A binder for this site on AviRa, a bacterial rRNA methyltransferase, faces a mixed surface. Aromatic, aliphatic and methionine side chains on a helix and nearby loops lie among charged groups, and covering the greasy parts risks stripping water from the charges.

Target sequence: MEYKYAMNCNYEDFASGRVLYNVSGVPNFPVRLINEIYGRCLGYSGKKEEICLYDCCCGGGYSLTVLGFLNQGSIARIIASDIDFMMLEIAKRNLSLLSEEGIKRRISELESLYKQYNKESHNEAIKSAKKLLNMIQKEIEVQVFQANAFESIELDVKPDIIITDVPYGNLVDWQGGTGDVSCLLESLKNICSKETVIAVSMNKVQKINTKSFIRLEKQNVGKRKFEIYKLAE

Starting minibinder, 82 residues: MEELWEELEERIDEYQAKFPLVAEIFKEKTEEAKKTAKSGKENLAAAAKLKSMLASSVRRYMKGAGQLEELLKKIEAALKAS

This is the structural model for those sequences.
């Protein structure tokens, strides 16, 4: 895959556990890659600003938070859902960083850690957090709720862009059922308009079969891939 | 009942060093549920808060936290029986 939108630059300020909250043993999506996927989705969108972005398998909200900082000019609203209570509580904390109050609270937390432990990594995290504070241009509206992505999802608006990362295609992480990316895509049908752009990231061996959506793009990236869709006519 | 709440709080504190973020979240939610139950008329609401916590797989994010999950189940059951 060739990068078209995401700059090849240093993304250390977004390193897992530096400023953004993380849980040990839960991998985070690569920063440059998620920003590239968003850029491609925005390219297919009829809108270039006031974007409502939704992730129905948001995990701890890492990818959405990165996108909120890097795309201040286009994103106006972020909606996040996941079935996992613990992930959603972490997502609320991460997404709170997109507000001036939230990032300032995080700076205070990091300052307390630096005072207590006197580690240079905490001082570096404070510097990173201050850079992220300076990136904030507006208050992005954030909504976080618990939902099973395989069930009918109710939203008060139809998102402009949906981006989600699916960890497995055949495990019971989907509330006691085998998760299939095709089934996930079908469950999203009712919340899409004909203008909604959906990007799904998955293991590259997984296959999507759908009559409800037209594939706009497929890209392989190492062991993973992403595919971008819109509703079929 | 108070003994179960105290045991839960002690178990959460034991995980603080290894899982500070997760332990902080459990501590906050435990306090909310405990305050709800202390009103005496909101035991089902307190039980619902604990059930929400159990919807996540505690063992998935905190290795060795099975005791914590079992305590949450005991407290939820006790609240429903009241």

All structures and binding changes here come from computational prediction, with nothing measured at the bench. Each design adds one mutation to the parent sequence, meaning the best so far, and is compared with it.

Mutating isoleucine 25 to leucine, in the binder's second helix, is predicted to destabilize the complex severely. Ile25 lies against the target's Phe85, Met86, Glu89 and Arg93, whereas the leucine design cannot be placed reliably. Since the two side chains are isomers, shape probably matters here beyond hydrophobicity.

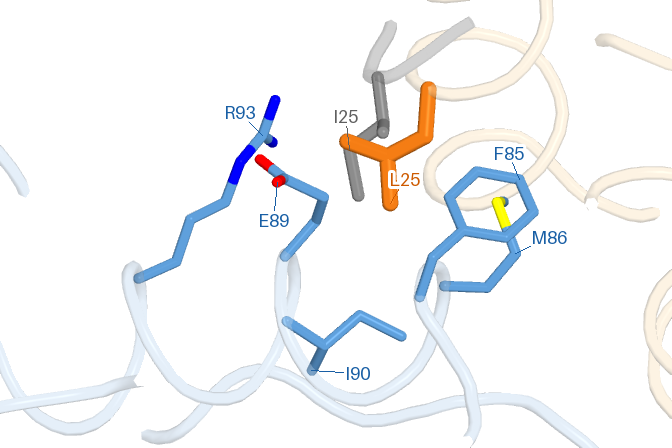
Isoleucine 25 to leucine, with the old side chain gray, the new one orange, and target Phe85, Met86, Glu89, Ile90 and Arg93 blue. Throughout, dashed lines are the polar contacts of just the one model drawn; some don't hold up in repeat predictions, and the text doesn't count them.

With isoleucine 25 to tyrosine, predicted affinity decreases sharply. No dependable binding mode replaces the isoleucine's contacts, perhaps because the ring is too large to fit against the target helix.

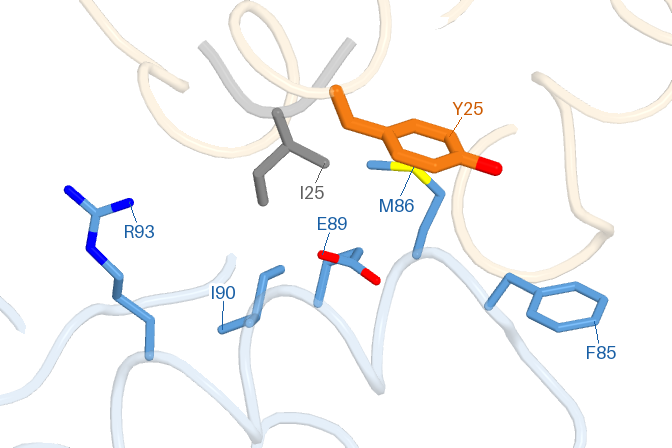
Isoleucine 25 to tyrosine, with target Phe85, Met86, Glu89, Ile90 and Arg93.

Next door, phenylalanine 26 to glutamine is predicted to be very damaging. The binder's Phe26 touches target Met86, and the mutant's placement is uncertain. An amide may be a poor substitute in this nonpolar setting.

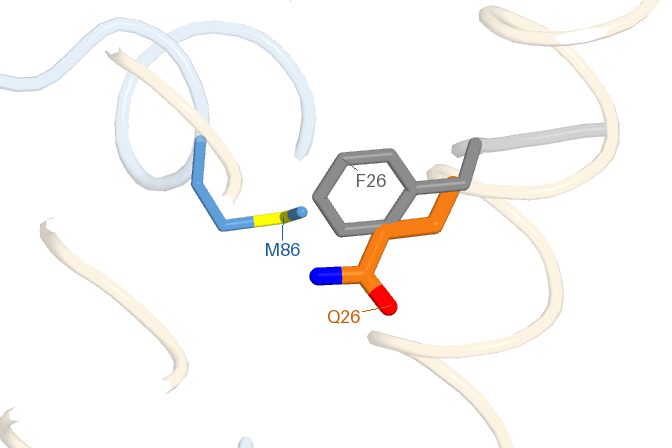
Phenylalanine 26 to glutamine, beside target Met86.

In the third helix, tyrosine 61 to isoleucine is expected to give a weaker binder. Tyr61 reaches Val26 in a target loop, which a shorter side chain might miss, though the new geometry is too uncertain to tell.

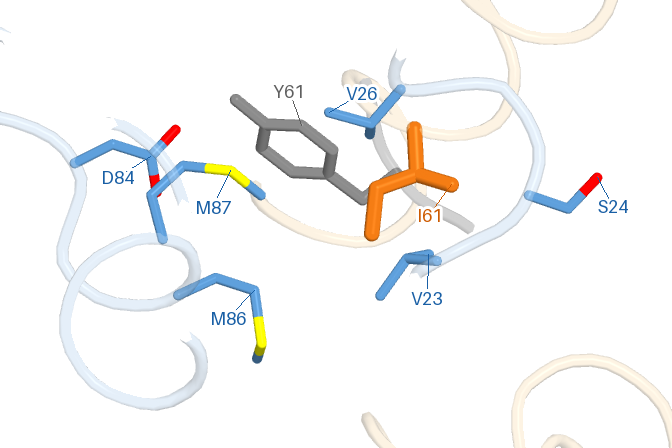
Tyrosine 61 to isoleucine, near target Val23, Val26, Asp84, Met86 and Met87.

Changing leucine 21 to phenylalanine greatly decreases predicted affinity. From the second helix, Leu21 nestles among the target's Tyr21, Ile90 and Arg93. The mutant has no convincing docked arrangement, suggesting that this space does not accommodate a rigid ring.

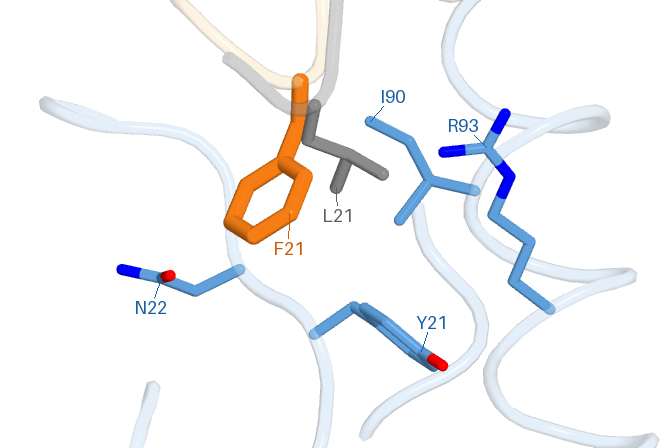
Leucine 21 to phenylalanine, with target Tyr21, Asn22, Ile90 and Arg93.

Tyrosine 61 to methionine is predicted to destabilize the complex. The ring's contact with target Val26 gives way to an unresolved binding mode, so a flexible hydrophobic chain seems an inadequate replacement.

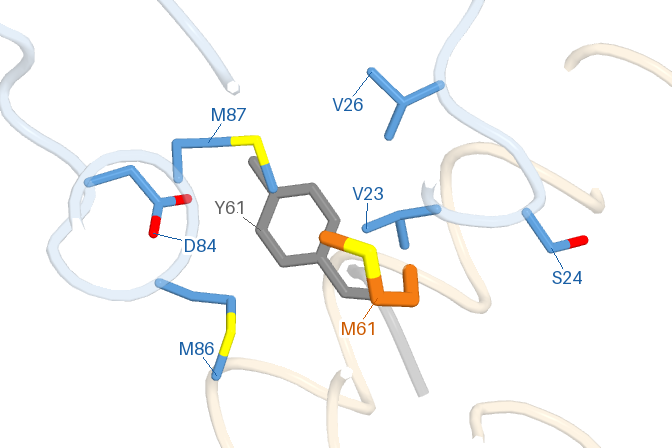
Tyrosine 61 to methionine, near target Val23, Val26, Asp84, Met86 and Met87.

Arginine 60 to methionine, in the third helix, leaves predicted affinity about unchanged. Arg60 has no consistent partner in this parent, while methionine meets target Leu171. The binder shifts, bringing its Lys49 and Met53 against target Phe85 and Met86 respectively, and its Ser56 into a hydrogen bond with target Asp84. However, binder Lys29 leaves Phe85. Gains and losses may cancel, and the mutation is not kept.

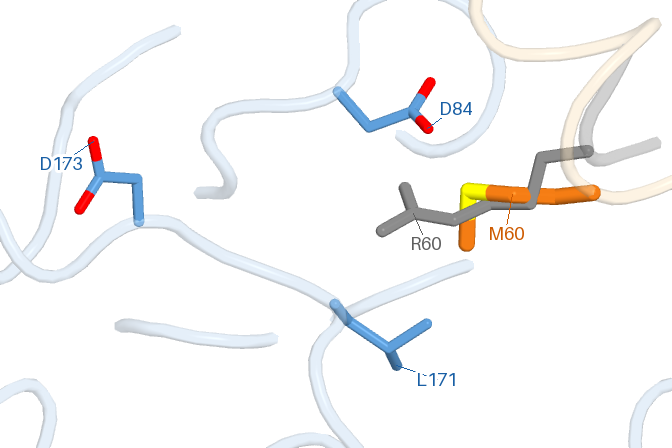
Arginine 60 to methionine, with target Asp84, Leu171 and Asp173.

On the same helix, methionine 53 to glutamine is predicted to stabilize the complex greatly. Both side chains rest against target Phe85, but the binder moves so that its Ser57 gains contact with target Met86 and its Phe26 loses it. Glutamine may favor this seating by keeping the ring contact while offering a polar tip to water. This design becomes the parent sequence.

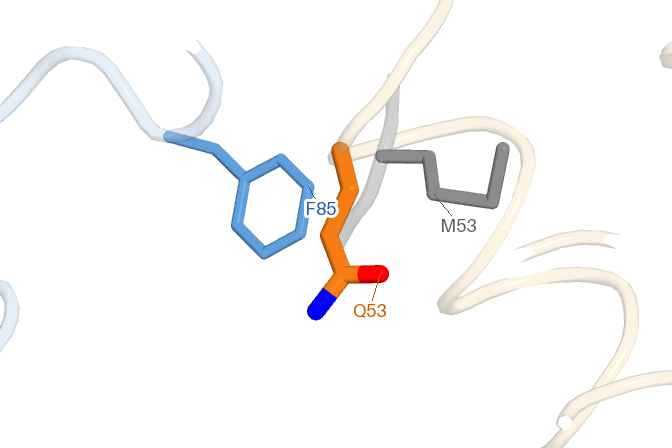
Methionine 53 to glutamine, beside target Phe85.

Phenylalanine 26 to leucine is predicted to be advantageous and is carried forward. The phenylalanine now has no steady contact with the target, and leucine only grazes target Met86. Those contacts explain little, but a smaller residue that remains hydrophobic may suit the shifted binder.

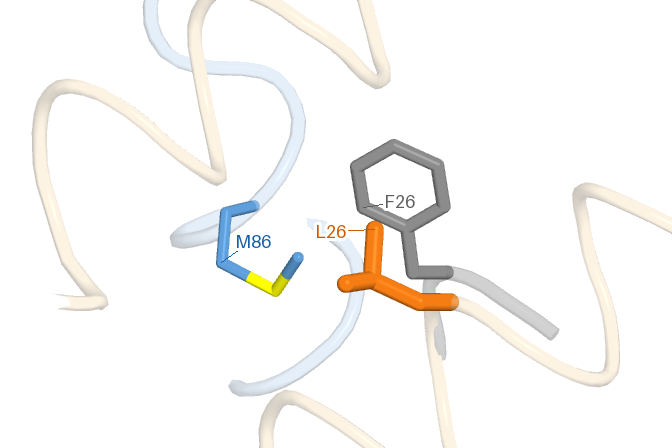
Phenylalanine 26 to leucine, beside target Met86.

Repeated in this new parent, tyrosine 61 to isoleucine decreases predicted affinity steeply. Tyr61 now hydrogen bonds to target Asp84 and lies against Asp84, Met86 and Met87, while the mutant cannot be positioned with confidence. The penalty is probably larger than before because the tyrosine now does more.

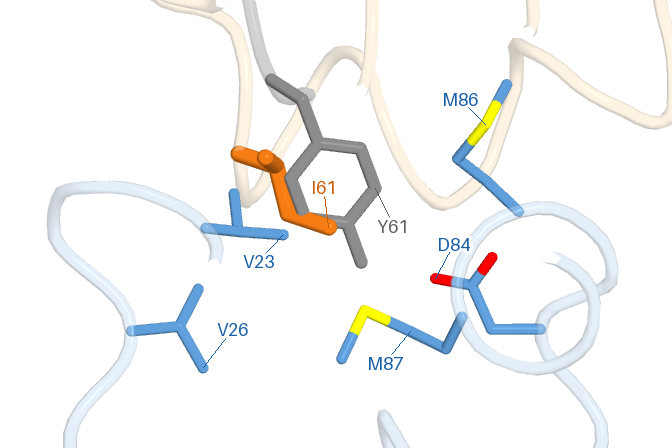
Tyrosine 61 to isoleucine, with target Val23, Val26, Asp84, Met86 and Met87.

The glutamine 53 to isoleucine design is expected to be a weaker binder. Either residue touches target Phe85, so the contacts do not explain the difference. Glutamine outperforming both methionine and isoleucine hints that some polarity is useful here.

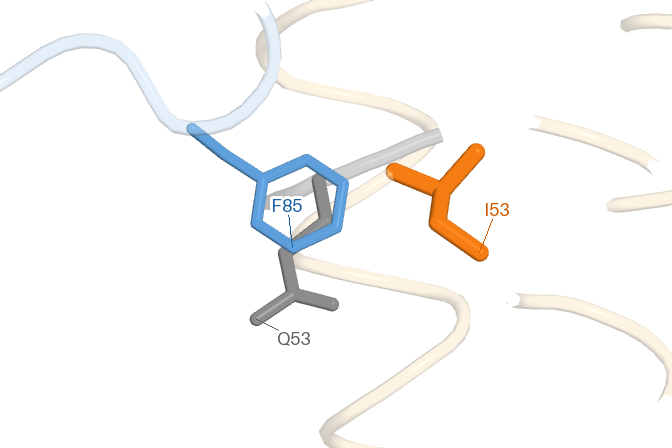
Glutamine 53 to isoleucine, beside target Phe85.

With lysine 51 to valine, also in the third helix, predicted affinity increases, and the mutation joins the parent sequence. Neither residue makes lasting contact with the target, so the effect is presumably indirect, perhaps through the binder's own packing.

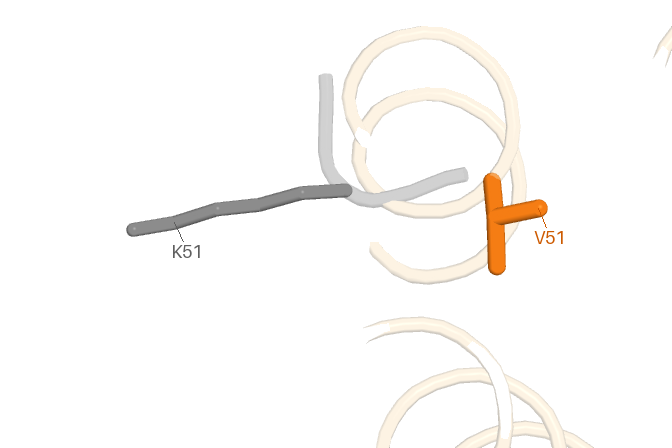
Lysine 51 to valine, with the old binder overlaid on the new pose and no target residue near enough to draw.

Isoleucine 25 to asparagine is predicted to be highly damaging. Ile25 sits against target Met86, Glu89 and Arg93, but asparagine merely brushes these and Ile90. Binder Val22 loses target Val23 and Met86, and binder Glu28 loses its salt bridge to Arg93. New contacts from binder Leu26 and Leu54 to Met86, plus a hydrogen bond from binder Ser57 to target Asp84, do not compensate. A small polar residue apparently cannot anchor the second helix.

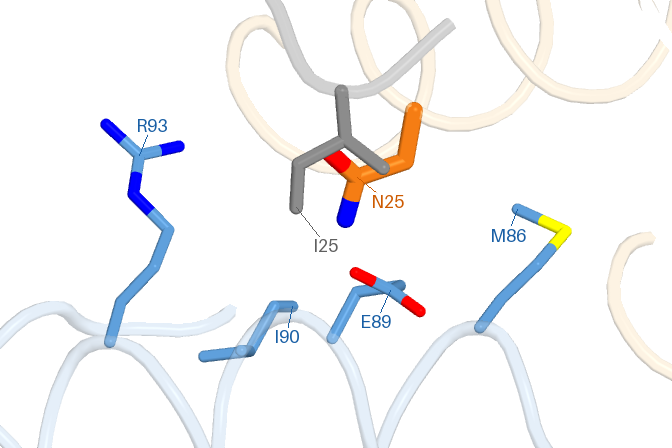
Isoleucine 25 to asparagine, with target Met86, Glu89, Ile90 and Arg93.

Mutating tyrosine 61 to phenylalanine decreases predicted affinity. The ring still meets target Asp84, Met86 and Met87, but the hydrogen bond to Asp84 and the contact with target Val26 disappear. As only the hydroxyl is removed, that group appears to contribute in its own right.

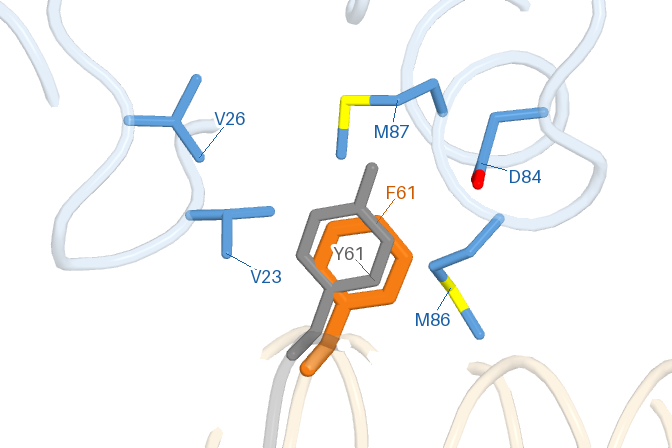
Tyrosine 61 to phenylalanine, with target Val23, Val26, Asp84, Met86 and Met87.

Glutamate 28 to lysine, a charge reversal in the second helix, is predicted to destabilize the complex. The salt bridge to target Arg93 is exchanged for a glancing contact with target Glu89. Nearby packing rearranges, with binder Leu21 replacing Ile25 against Arg93 and binder Ser57 replacing Leu50 against target Phe85. The lost charge pair is the likeliest cause.

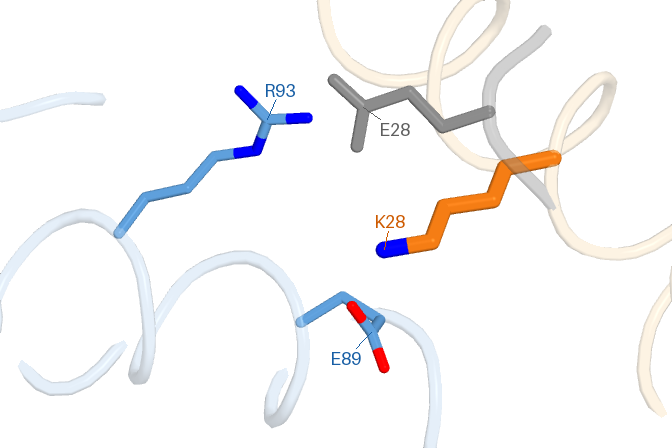
Glutamate 28 to lysine, with target Glu89 and Arg93.

Glutamate 28 to phenylalanine is expected to give a far weaker binder. The bridge to target Arg93 goes and the ring finds no stable partner, although binder Ile25 gains target Ile90 and binder Tyr61 gains target Val23. This position seems to need complementary charge more than hydrophobic bulk.

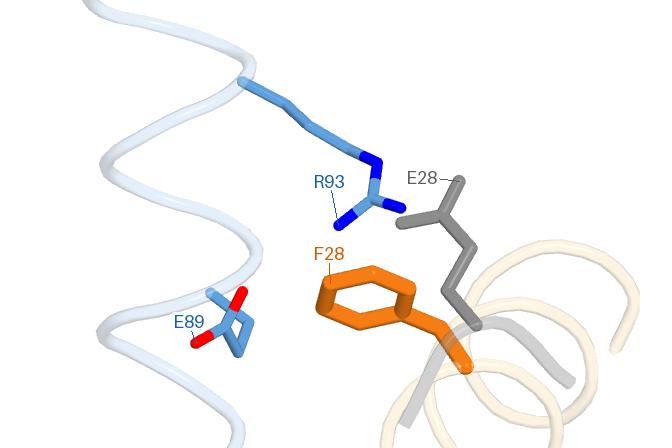
Glutamate 28 to phenylalanine, with target Glu89 and Arg93.

For tyrosine 61 to alanine, predicted affinity decreases dramatically. The ring's packing and its hydrogen bond to target Asp84 vanish, leaving faint contacts with target Val23, Ser24, Met86 and Met87. Despite gains elsewhere, such as binder Phe19 against Ser24, binder Val22 loses Val23, and binder Ile25 and Glu28 both lose target Arg93. Tyr61 may therefore help seat the neighboring helix too.

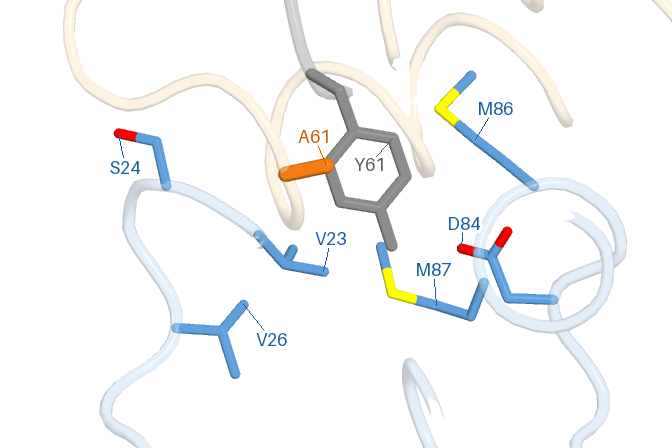
Tyrosine 61 to alanine, with target Val23, Ser24, Val26, Asp84, Met86 and Met87.

In the second helix, valine 22 to phenylalanine is predicted to be damaging. The ring keeps valine's contacts with target Val23 and Met86 and adds Met87 and Ile90. Although other packing also grows, binder Tyr61 loses Met86 and its hydrogen bond to target Asp84, and binder Ile25 loses target Arg93. The extra bulk seems to displace interactions worth more than those it makes.

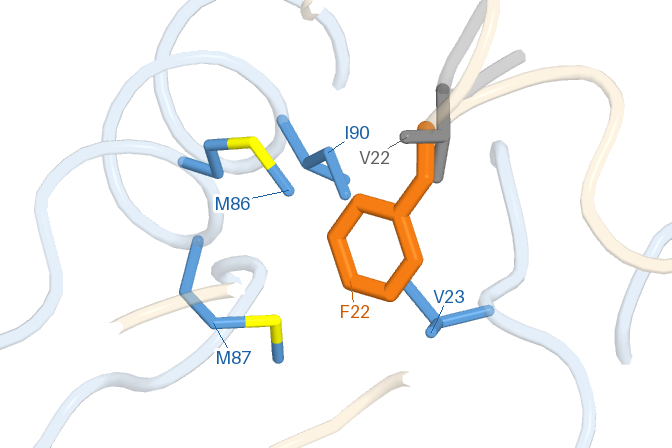
Valine 22 to phenylalanine, with target Val23, Met86, Met87 and Ile90.

The best design overall combines methionine 53 to glutamine, phenylalanine 26 to leucine and lysine 51 to valine. It is expected to be a much stronger binder than the start, and its interface is predicted with confidence.

Final sequence: MEELWEELEERIDEYQAKFPLVAEILKEKTEEAKKTAKSGKENLAAAAKLVSQLASSVRRYMKGAGQLEELLKKIEAALKAS

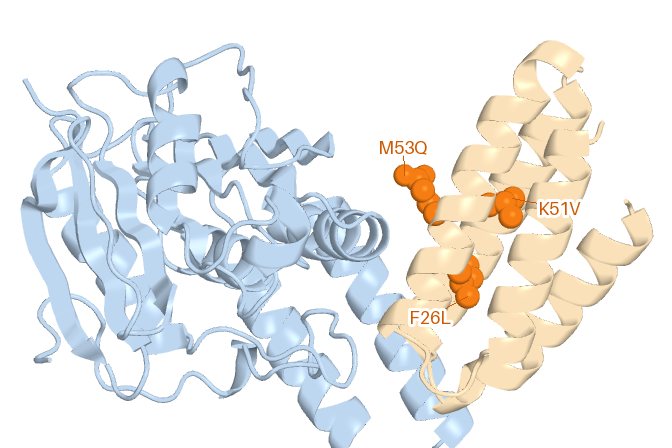
The whole final complex, with the target pale blue, the binder pale orange and side chains that differ from the start as orange spheres.

For this target, the predictions favor closely fitted aliphatic residues on the binder's second helix: Leu21 against target Tyr21 and Ile90, Val22 against target Val23 and Met86, and Ile25 against target Met86, Glu89 and Arg93. On the third helix they favor Tyr61, with its ring on the target's methionines and its hydroxyl bonded to target Asp84, and a polar Gln53 that joins binder Leu50 and Leu54 around target Phe85. Leucine at binder position 26 and valine at 51 are preferred despite little or no direct contact.

Complementary charges border this core in the final model. Binder Glu24 and Glu28 pair with target Arg93, binder Lys29 with target Glu89, and binder Arg60 with target Asp84, though only the Glu28 bridge is directly tested. The predictions argue against removing that acid, putting aromatic rings at binder positions 21, 22 or 25, putting amides at 25 or 26, or making even conservative replacements of Ile25 and Tyr61.